# Minibinder substitutions against Thorsellia FliJ

The target is the flagellar FliJ protein from Thorsellia.

Target sequence: MSKASQLALLKGLADKELDKAIKALGFARKNYIAGEQKLLELIEYKHDYGIQLHQKLKQGITTTTWDNYERFIASMEKAILQQRRHLAELDAHVQAAIKNWQDKTQKLNAYDVLVKRNLQILEKQELKKEQKIMDEYGARTNRREF

Starting binder sequence: MSAEERVRELEREAEALYPFASEEDREVLRELFSILRSVEPGSPQFRITFALIQFFLERIRERI

This is the structural model for those sequences.
Amino acid sequence: MSKASQLALLKGLADKELDKAIKALGFARKNYIAGEQKLLELIEYKHDYGIQLHQKLKQGITTTTWDNYERFIASMEKAILQQRRHLAELDAHVQAAIKNWQDKTQKLNAYDVLVKRNLQILEKQELKKEQKIMDEYGARTNRREF
Amino acid sequence: MSAEERVRELEREAEALYPFASEEDREVLRELFSILRSVEPGSPQFRITFALIQFFLERIRERI
């Protein structure tokens, strides 16, 4: 396999890895956004439950109803805490996907440079061969014409 | 589907996930199911408590 063919193969693989990195970053961002929506839902559940308690306070409240409220709110705070921890994990995944995307971009750029340099070397070699042929041809022709 | 059937289905899902749950999650689920059984089916409290149980079950499922 020629050097040019080897470089083209490596660049193709790097290009595929970059595409995978872009897709992974998109997936990580979607998961973070979904996590934010879940946190909003939990906050809304807490708010709605508070409204129900306020309405019951106007009507008179039993100790059982108050106990259920306190136990529910404690459980809701645990859910909100867990969701906030989950968002921190999702953010770390986004940051890791960004770094991986940057690394794959740098690798592809490196292969682009190598491909260009190899083409320049080959072009320079071809021009030297053409000049040598023209010099040899010109030397033969000029001596006879004058 | 009746409220009782919905609760039993939710309990079966919780049982399946229990081995994968942390002790903290298990405690919260026991508490929430206790609340769910103590409130009137069809009430806002029942609906919200049911949704909160679903949240914890989904979170446990995601960690597997």

All structures and binding outcomes here come from prediction, and none has been measured.

## Mutant 1

With Ile35→Tyr and Glu58→Ile, the binder likely ranks far below the baseline, which is the starting design. Ile35, on binder helix 2, rests against target Arg71 and Phe72, while Glu58, on helix 3, only grazes target Lys38. The mutant has no reliable pose. Tyrosine may be too bulky at 35, though the substitutions cannot be separated.

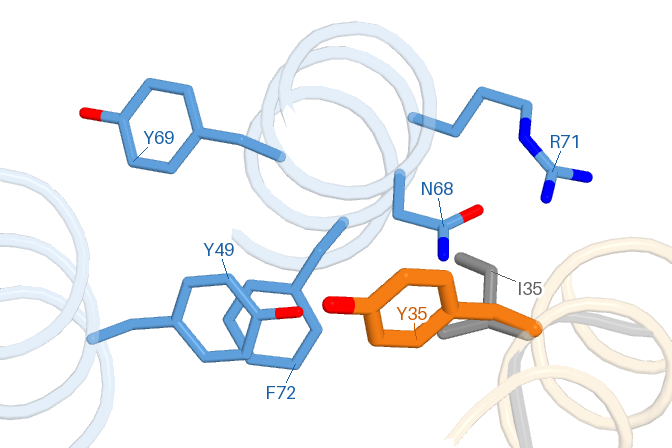
Ile35→Tyr, laid onto the baseline pose near target Arg71 and Phe72, with the old side chain gray, the new one orange and target residues blue. Throughout, dashed lines are the polar contacts of just the one model drawn; some don't hold up in repeat predictions, and the text doesn't count them.

## Mutant 2

Engineered into the baseline, Val28→Thr and Gln45→Met tighten predicted binding. On helix 2, Val28 only leans on target Lys78, whereas threonine hydrogen-bonds to it and touches target Ser75. On helix 3, Met45 keeps glutamine's contact with target Tyr49 and adds Gln52 and Lys56, plausibly because its flexible, nonpolar chain fits along theirs. Either could supply the gain, and both carry forward.

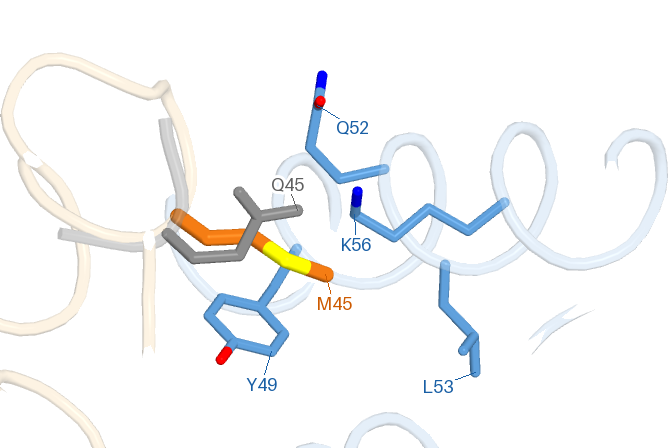
Gln45→Met with target Tyr49, Gln52, Leu53 and Lys56.

## Mutant 3

The Asp25→Val, Leu52→Trp mutant is predicted to be a far worse binder than the baseline. Binder Asp25 hydrogen-bonds to target Gln82, and Leu52, midway along helix 3, sits against target Phe72, Ser75 and Met76. No dependable pose remains. Valine cannot make that bond, and tryptophan probably overfills leucine's space.

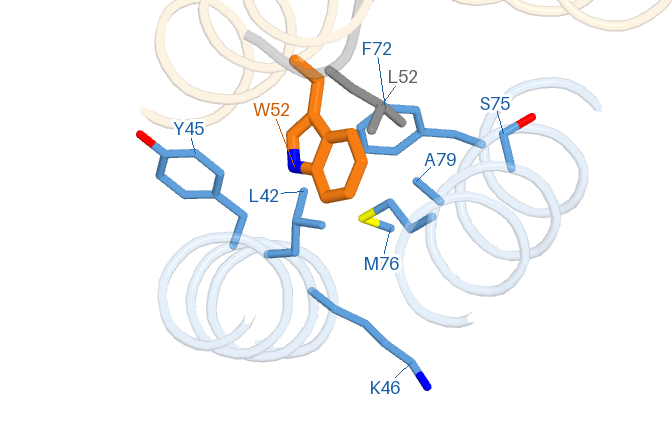
Leu52→Trp with target Phe72, Ser75 and Met76.

## Mutant 4

For Ile48→Ser with Thr49→Ile, binding probably deteriorates sharply. Binder Ile48 spans target Tyr45, Asp48, Tyr49 and Phe72, but serine reaches only Phe72. Binder Ile49 also settles against Phe72, which threonine merely brushes. Binder Met45 trades target Gln52 and Lys56 for Asn68, and Thr28 loses its hydrogen bond. Stripping hydrophobic bulk from this aromatic patch seems the likeliest cause.

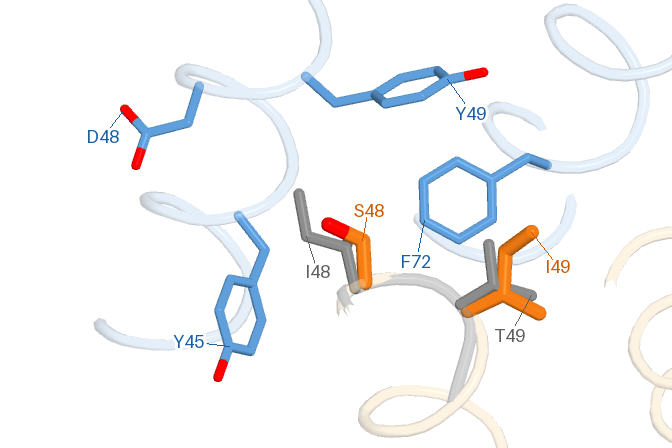
Ile48→Ser and Thr49→Ile with target Tyr45, Asp48, Tyr49 and Phe72.

## Mutant 5

If the binder takes on Phe55→Tyr and Arg59→Trp, both on helix 3, its engagement will likely be enhanced. Tyr55 keeps phenylalanine's contacts with target Lys38, Leu42, Ala79 and Gln83 and adds a hydrogen bond to Gln83. Trp59 gives up arginine's hydrogen bond to target His86 but lays a broad ring against His86 and Gln82. Binder Glu24 and Asp25 also gain salt bridges to target Lys78. The pair carries forward as the new baseline.

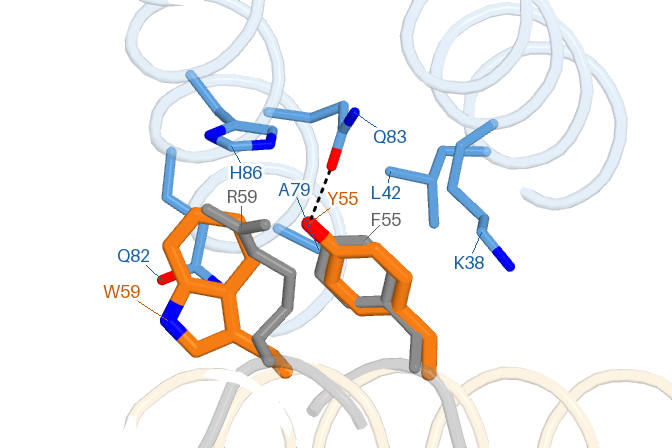
Phe55→Tyr and Arg59→Trp with target Leu42, Ala79, Gln82, Gln83 and His86.

## Mutant 6

With Glu9→Ala and Ser34→Val, the binder likely ranks alongside the baseline. Position 9, on helix 1, makes no lasting target contact either way. Valine at 34 drops serine's hydrogen bond to target Arg71, and binder Glu24 loses its backbone bond to target Lys78. Both bonds appear dispensable. The baseline stays.

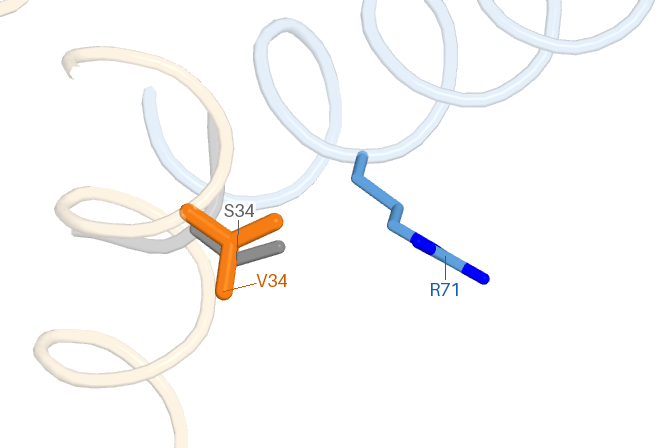
Ser34→Val with target Arg71.

## Mutant 7

Introduced into the baseline, Ala3→Pro and Thr28→Asn preserve predicted binding. Binder position 3 stays off the interface. Asn28 hydrogen-bonds to target Ser75 in place of Lys78, against which it still rests, so one small polar residue seems able to replace another. Some contacts of binder Glu24 and Ser34 lapse. Neither substitution is kept.

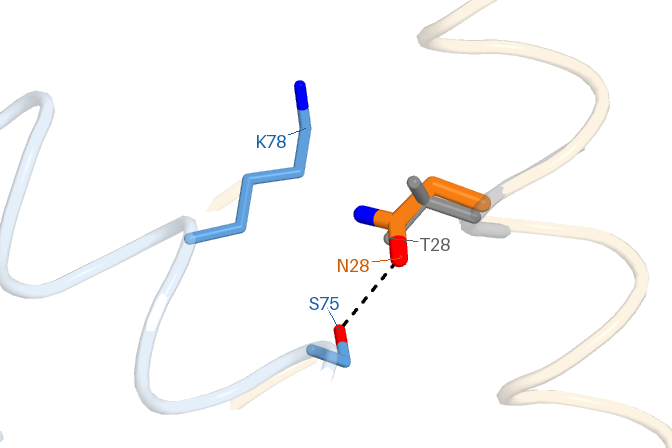
Thr28→Asn with target Ser75 and Lys78.

## Mutant 8

The Ser22→Thr, Leu32→Ala mutant is modelled as a much poorer binder than the baseline. Loop position 22 has no stable target contact before or after. Leu32, on helix 2, covers target Ser75, whereas alanine only skims Phe72, and binder Leu52 also loses Ser75. Shortening residue 32 probably leaves a gap that unsettles neighboring packing.

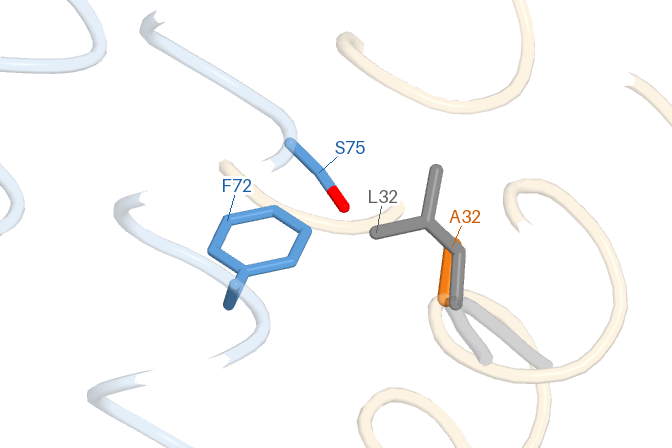
Leu32→Ala with target Phe72 and Ser75.

## Mutant 9

For Ile35→Val with Met45→Glu, binding probably falls steeply. In the baseline, binder Ile35 contacts target Asn68, Arg71 and Phe72, and Met45 lies across target Tyr49, Gln52, Leu53 and Lys56. The mutant's placement is uncertain. Valine offers less nonpolar surface, and glutamate puts charge beside a tyrosine and a leucine; either could be costly.

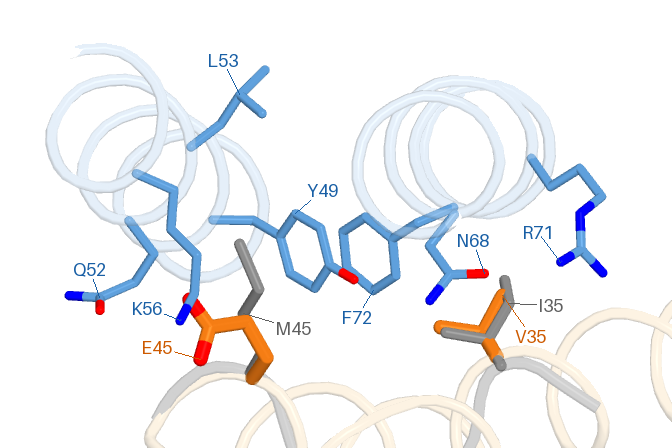
Ile35→Val and Met45→Glu, laid onto the baseline pose near target Tyr49, Leu53, Arg71 and Phe72.

## Mutant 10

If the binder takes on Tyr55→Phe and Phe56→Leu, its engagement will likely be severely impaired. Position 55 loses the hydroxyl that bonds to target Gln83, and 56 loses the ring that lies on target Lys78 and Ala79. No convincing pose emerges. Earlier baselines dock with Phe55, so suspicion falls more on Leu56.

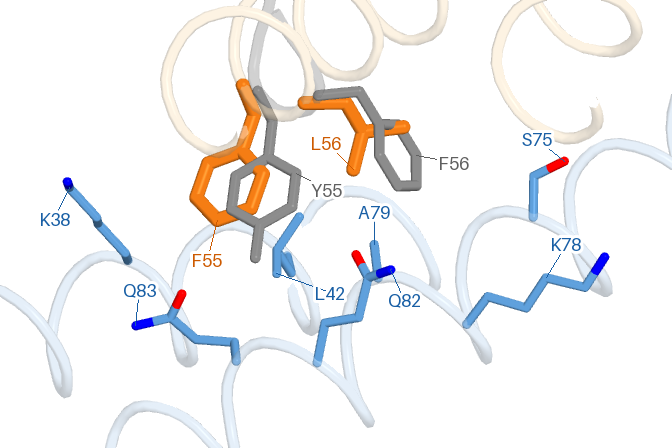
Tyr55→Phe and Phe56→Leu with target Lys78, Ala79 and Gln83.

## Mutant 11

With Glu24→Gly and Leu32→Met, the binder likely ranks far beneath the baseline. Binder Glu24 holds target Lys78 through a salt bridge, packing and a backbone bond, while Leu32 covers target Ser75. The mutant cannot be placed with confidence. Glycine may destabilize helix 2, and methionine may fit leucine's space poorly.

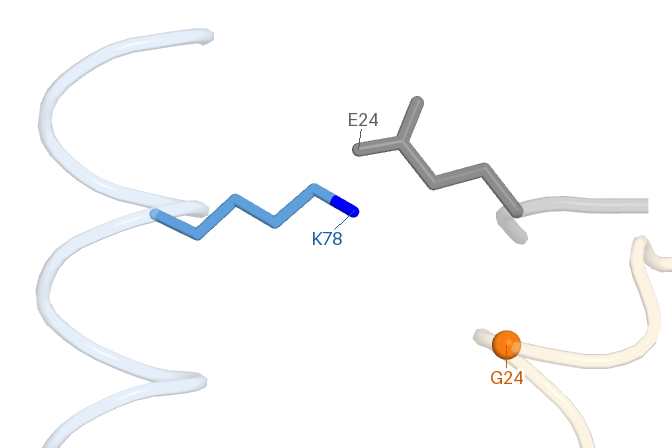
Glu24→Gly with target Lys78.

## Mutant 12

Built into the baseline, Ser34→Thr and Phe56→Tyr leave predicted binding about the same. Thr34 lacks serine's bond to target Arg71. Tyr56 keeps the ring against target Lys78 and Ala79 and adds hydrogen bonds to the backbone of Ser75 and Ala79. The ring may matter more than these bonds. The baseline is retained.

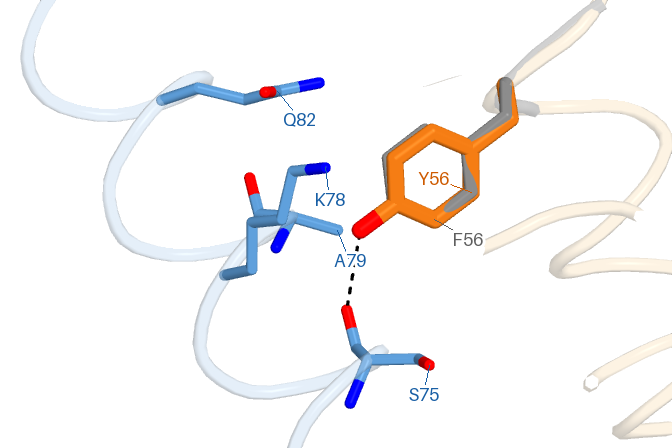
Phe56→Tyr with target Ser75, Lys78 and Ala79.

## Mutant 13

The Ile35→Lys, Trp59→Lys mutant is expected to bind far less well than the baseline. Binder Lys35 gives up isoleucine's packing, hardly reaches target Phe72, and brings positive charge near target Arg71. Lys59 hydrogen-bonds to target Gln83 but abandons tryptophan's contact with Gln82 and His86. New contacts from binder Leu32 and Thr49 to Phe72 apparently cannot compensate.

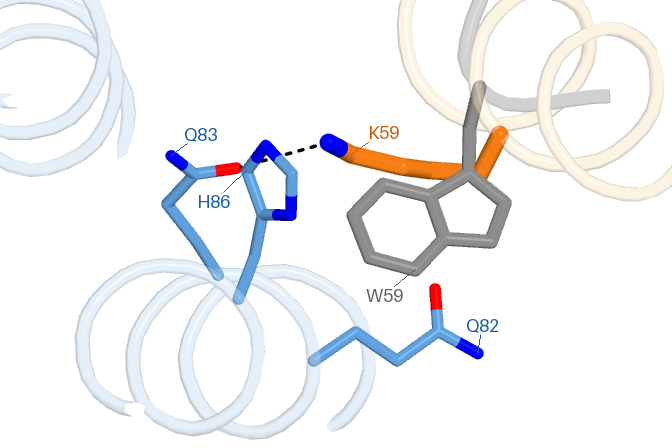
Trp59→Lys with target Gln82, Gln83 and His86.

## Mutant 14

For Ile35→Thr with Met45→Ser, binding probably deteriorates greatly. Smaller polar side chains replace the nonpolar ones lying against target Phe72 and Tyr49, respectively, and no trustworthy pose results. Lost hydrophobic packing is a reasonable explanation, though its share at each site is unknown.

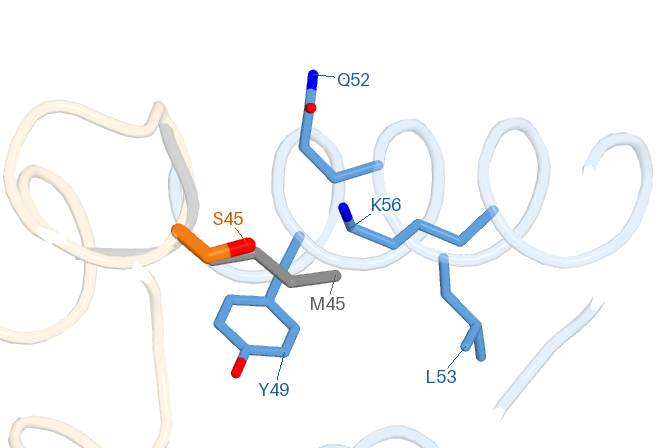
Met45→Ser, laid onto the baseline pose near target Tyr49, Gln52, Leu53 and Lys56.

## Mutant 15

If the binder takes on Ile35→Leu and Phe56→Leu, its engagement will likely be impaired. Leu35 keeps target Asn68 and Phe72 but loses Arg71. Leu56 leaves target Lys78 and Ala79 and just grazes Gln82, while binder Glu24 releases Lys78. Both sites remain hydrophobic, suggesting that shape also counts.

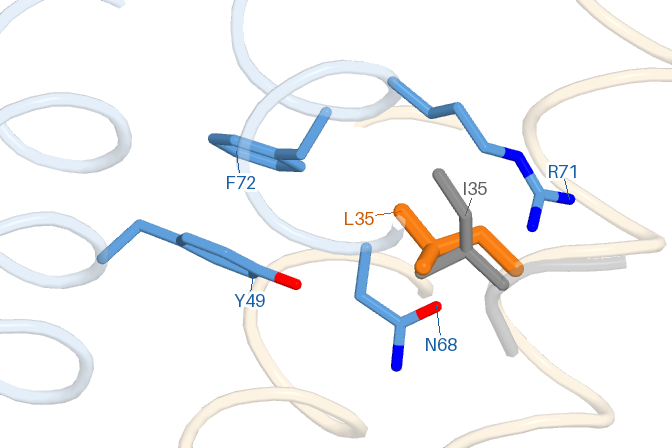
Ile35→Leu with target Asn68, Arg71 and Phe72.

## Mutant 16

With Glu24→Arg and Tyr55→Arg, the binder likely ranks level with the baseline. The pose shifts. Arg24 leaves target Lys78 for Gln82, and Arg55 exchanges tyrosine's contacts for a salt bridge to target Glu41 and packing on Tyr45. Binder Leu32 moves from target Ser75 to Phe72, and Val39 reaches target Asn68. The new contacts seem to offset the losses. The baseline stands.

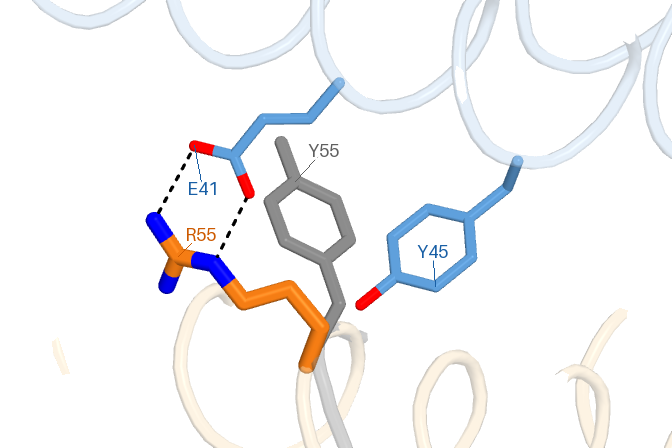
Tyr55→Arg with target Glu41 and Tyr45, the baseline binder laid onto the new pose.

## Mutant 17

Engineered into the baseline, Leu32→Gly and Glu62→Asp greatly loosen predicted binding. Position 62 makes no persistent target contact in either form. Gly32 loses target Ser75 and scarcely meets Phe72, and binder Asp25 loses its salt bridge to target Lys78. As with alanine, missing bulk at 32 is the probable cause, perhaps compounded by a weaker helix.

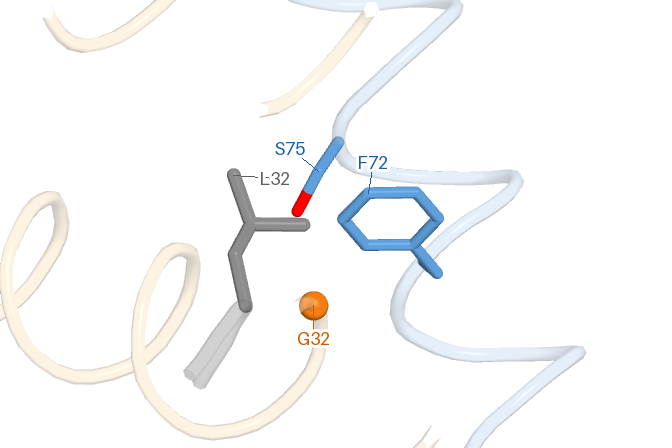
Leu32→Gly with target Phe72 and Ser75.

## The final design

Mutant 5 is the best overall, carrying Val28→Thr, Gln45→Met, Phe55→Tyr and Arg59→Trp. It is predicted to bind far better than the starting design, with a confidently modelled interface.

Final sequence: MSAEERVRELEREAEALYPFASEEDRETLRELFSILRSVEPGSPMFRITFALIQYFLEWIRERI

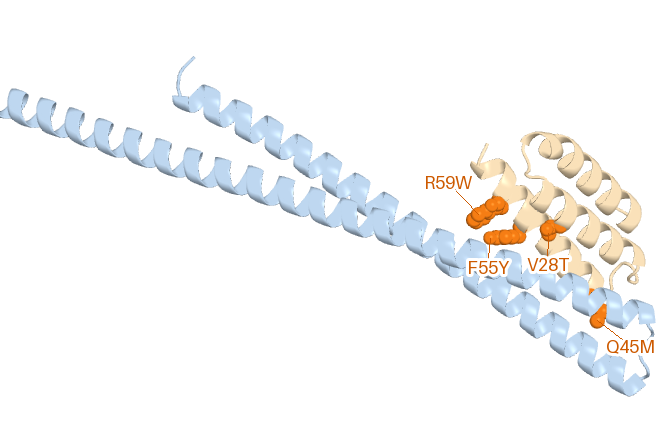
The whole final complex, with the target pale blue, the binder pale orange and side chains that differ from the start as orange spheres.

## What this target wants

The predictions favor closely fitted hydrophobic side chains on binder helices 2 and 3: Leu32, Ile35, Ile48 and Leu52, around target Tyr45, Tyr49, Phe72, Ser75 and Met76. Toward one end, they favor methionine at binder 45, across target Tyr49 and Leu53. Toward the other, they favor aromatics: Tyr55 against target Leu42 and Gln83, phenylalanine or tyrosine at 56 against target Lys78 and Ala79, and Trp59 against target His86. Arginine at 55 is tolerated together with Arg24, in a shifted pose.

The polar edge appears more forgiving. Threonine or asparagine suits binder 28, Ser34's hydrogen bond is expendable, and the salt bridges from binder Glu24 and Asp25 to target Lys78 can be traded for other contacts.

The predictions argue against shrinking binder 32 or 48, enlarging 52, replacing Ile35, putting glutamate or serine at 45, or losing the ring at 56. Every substitution was tried in a pair, so these preferences for single positions remain inferences.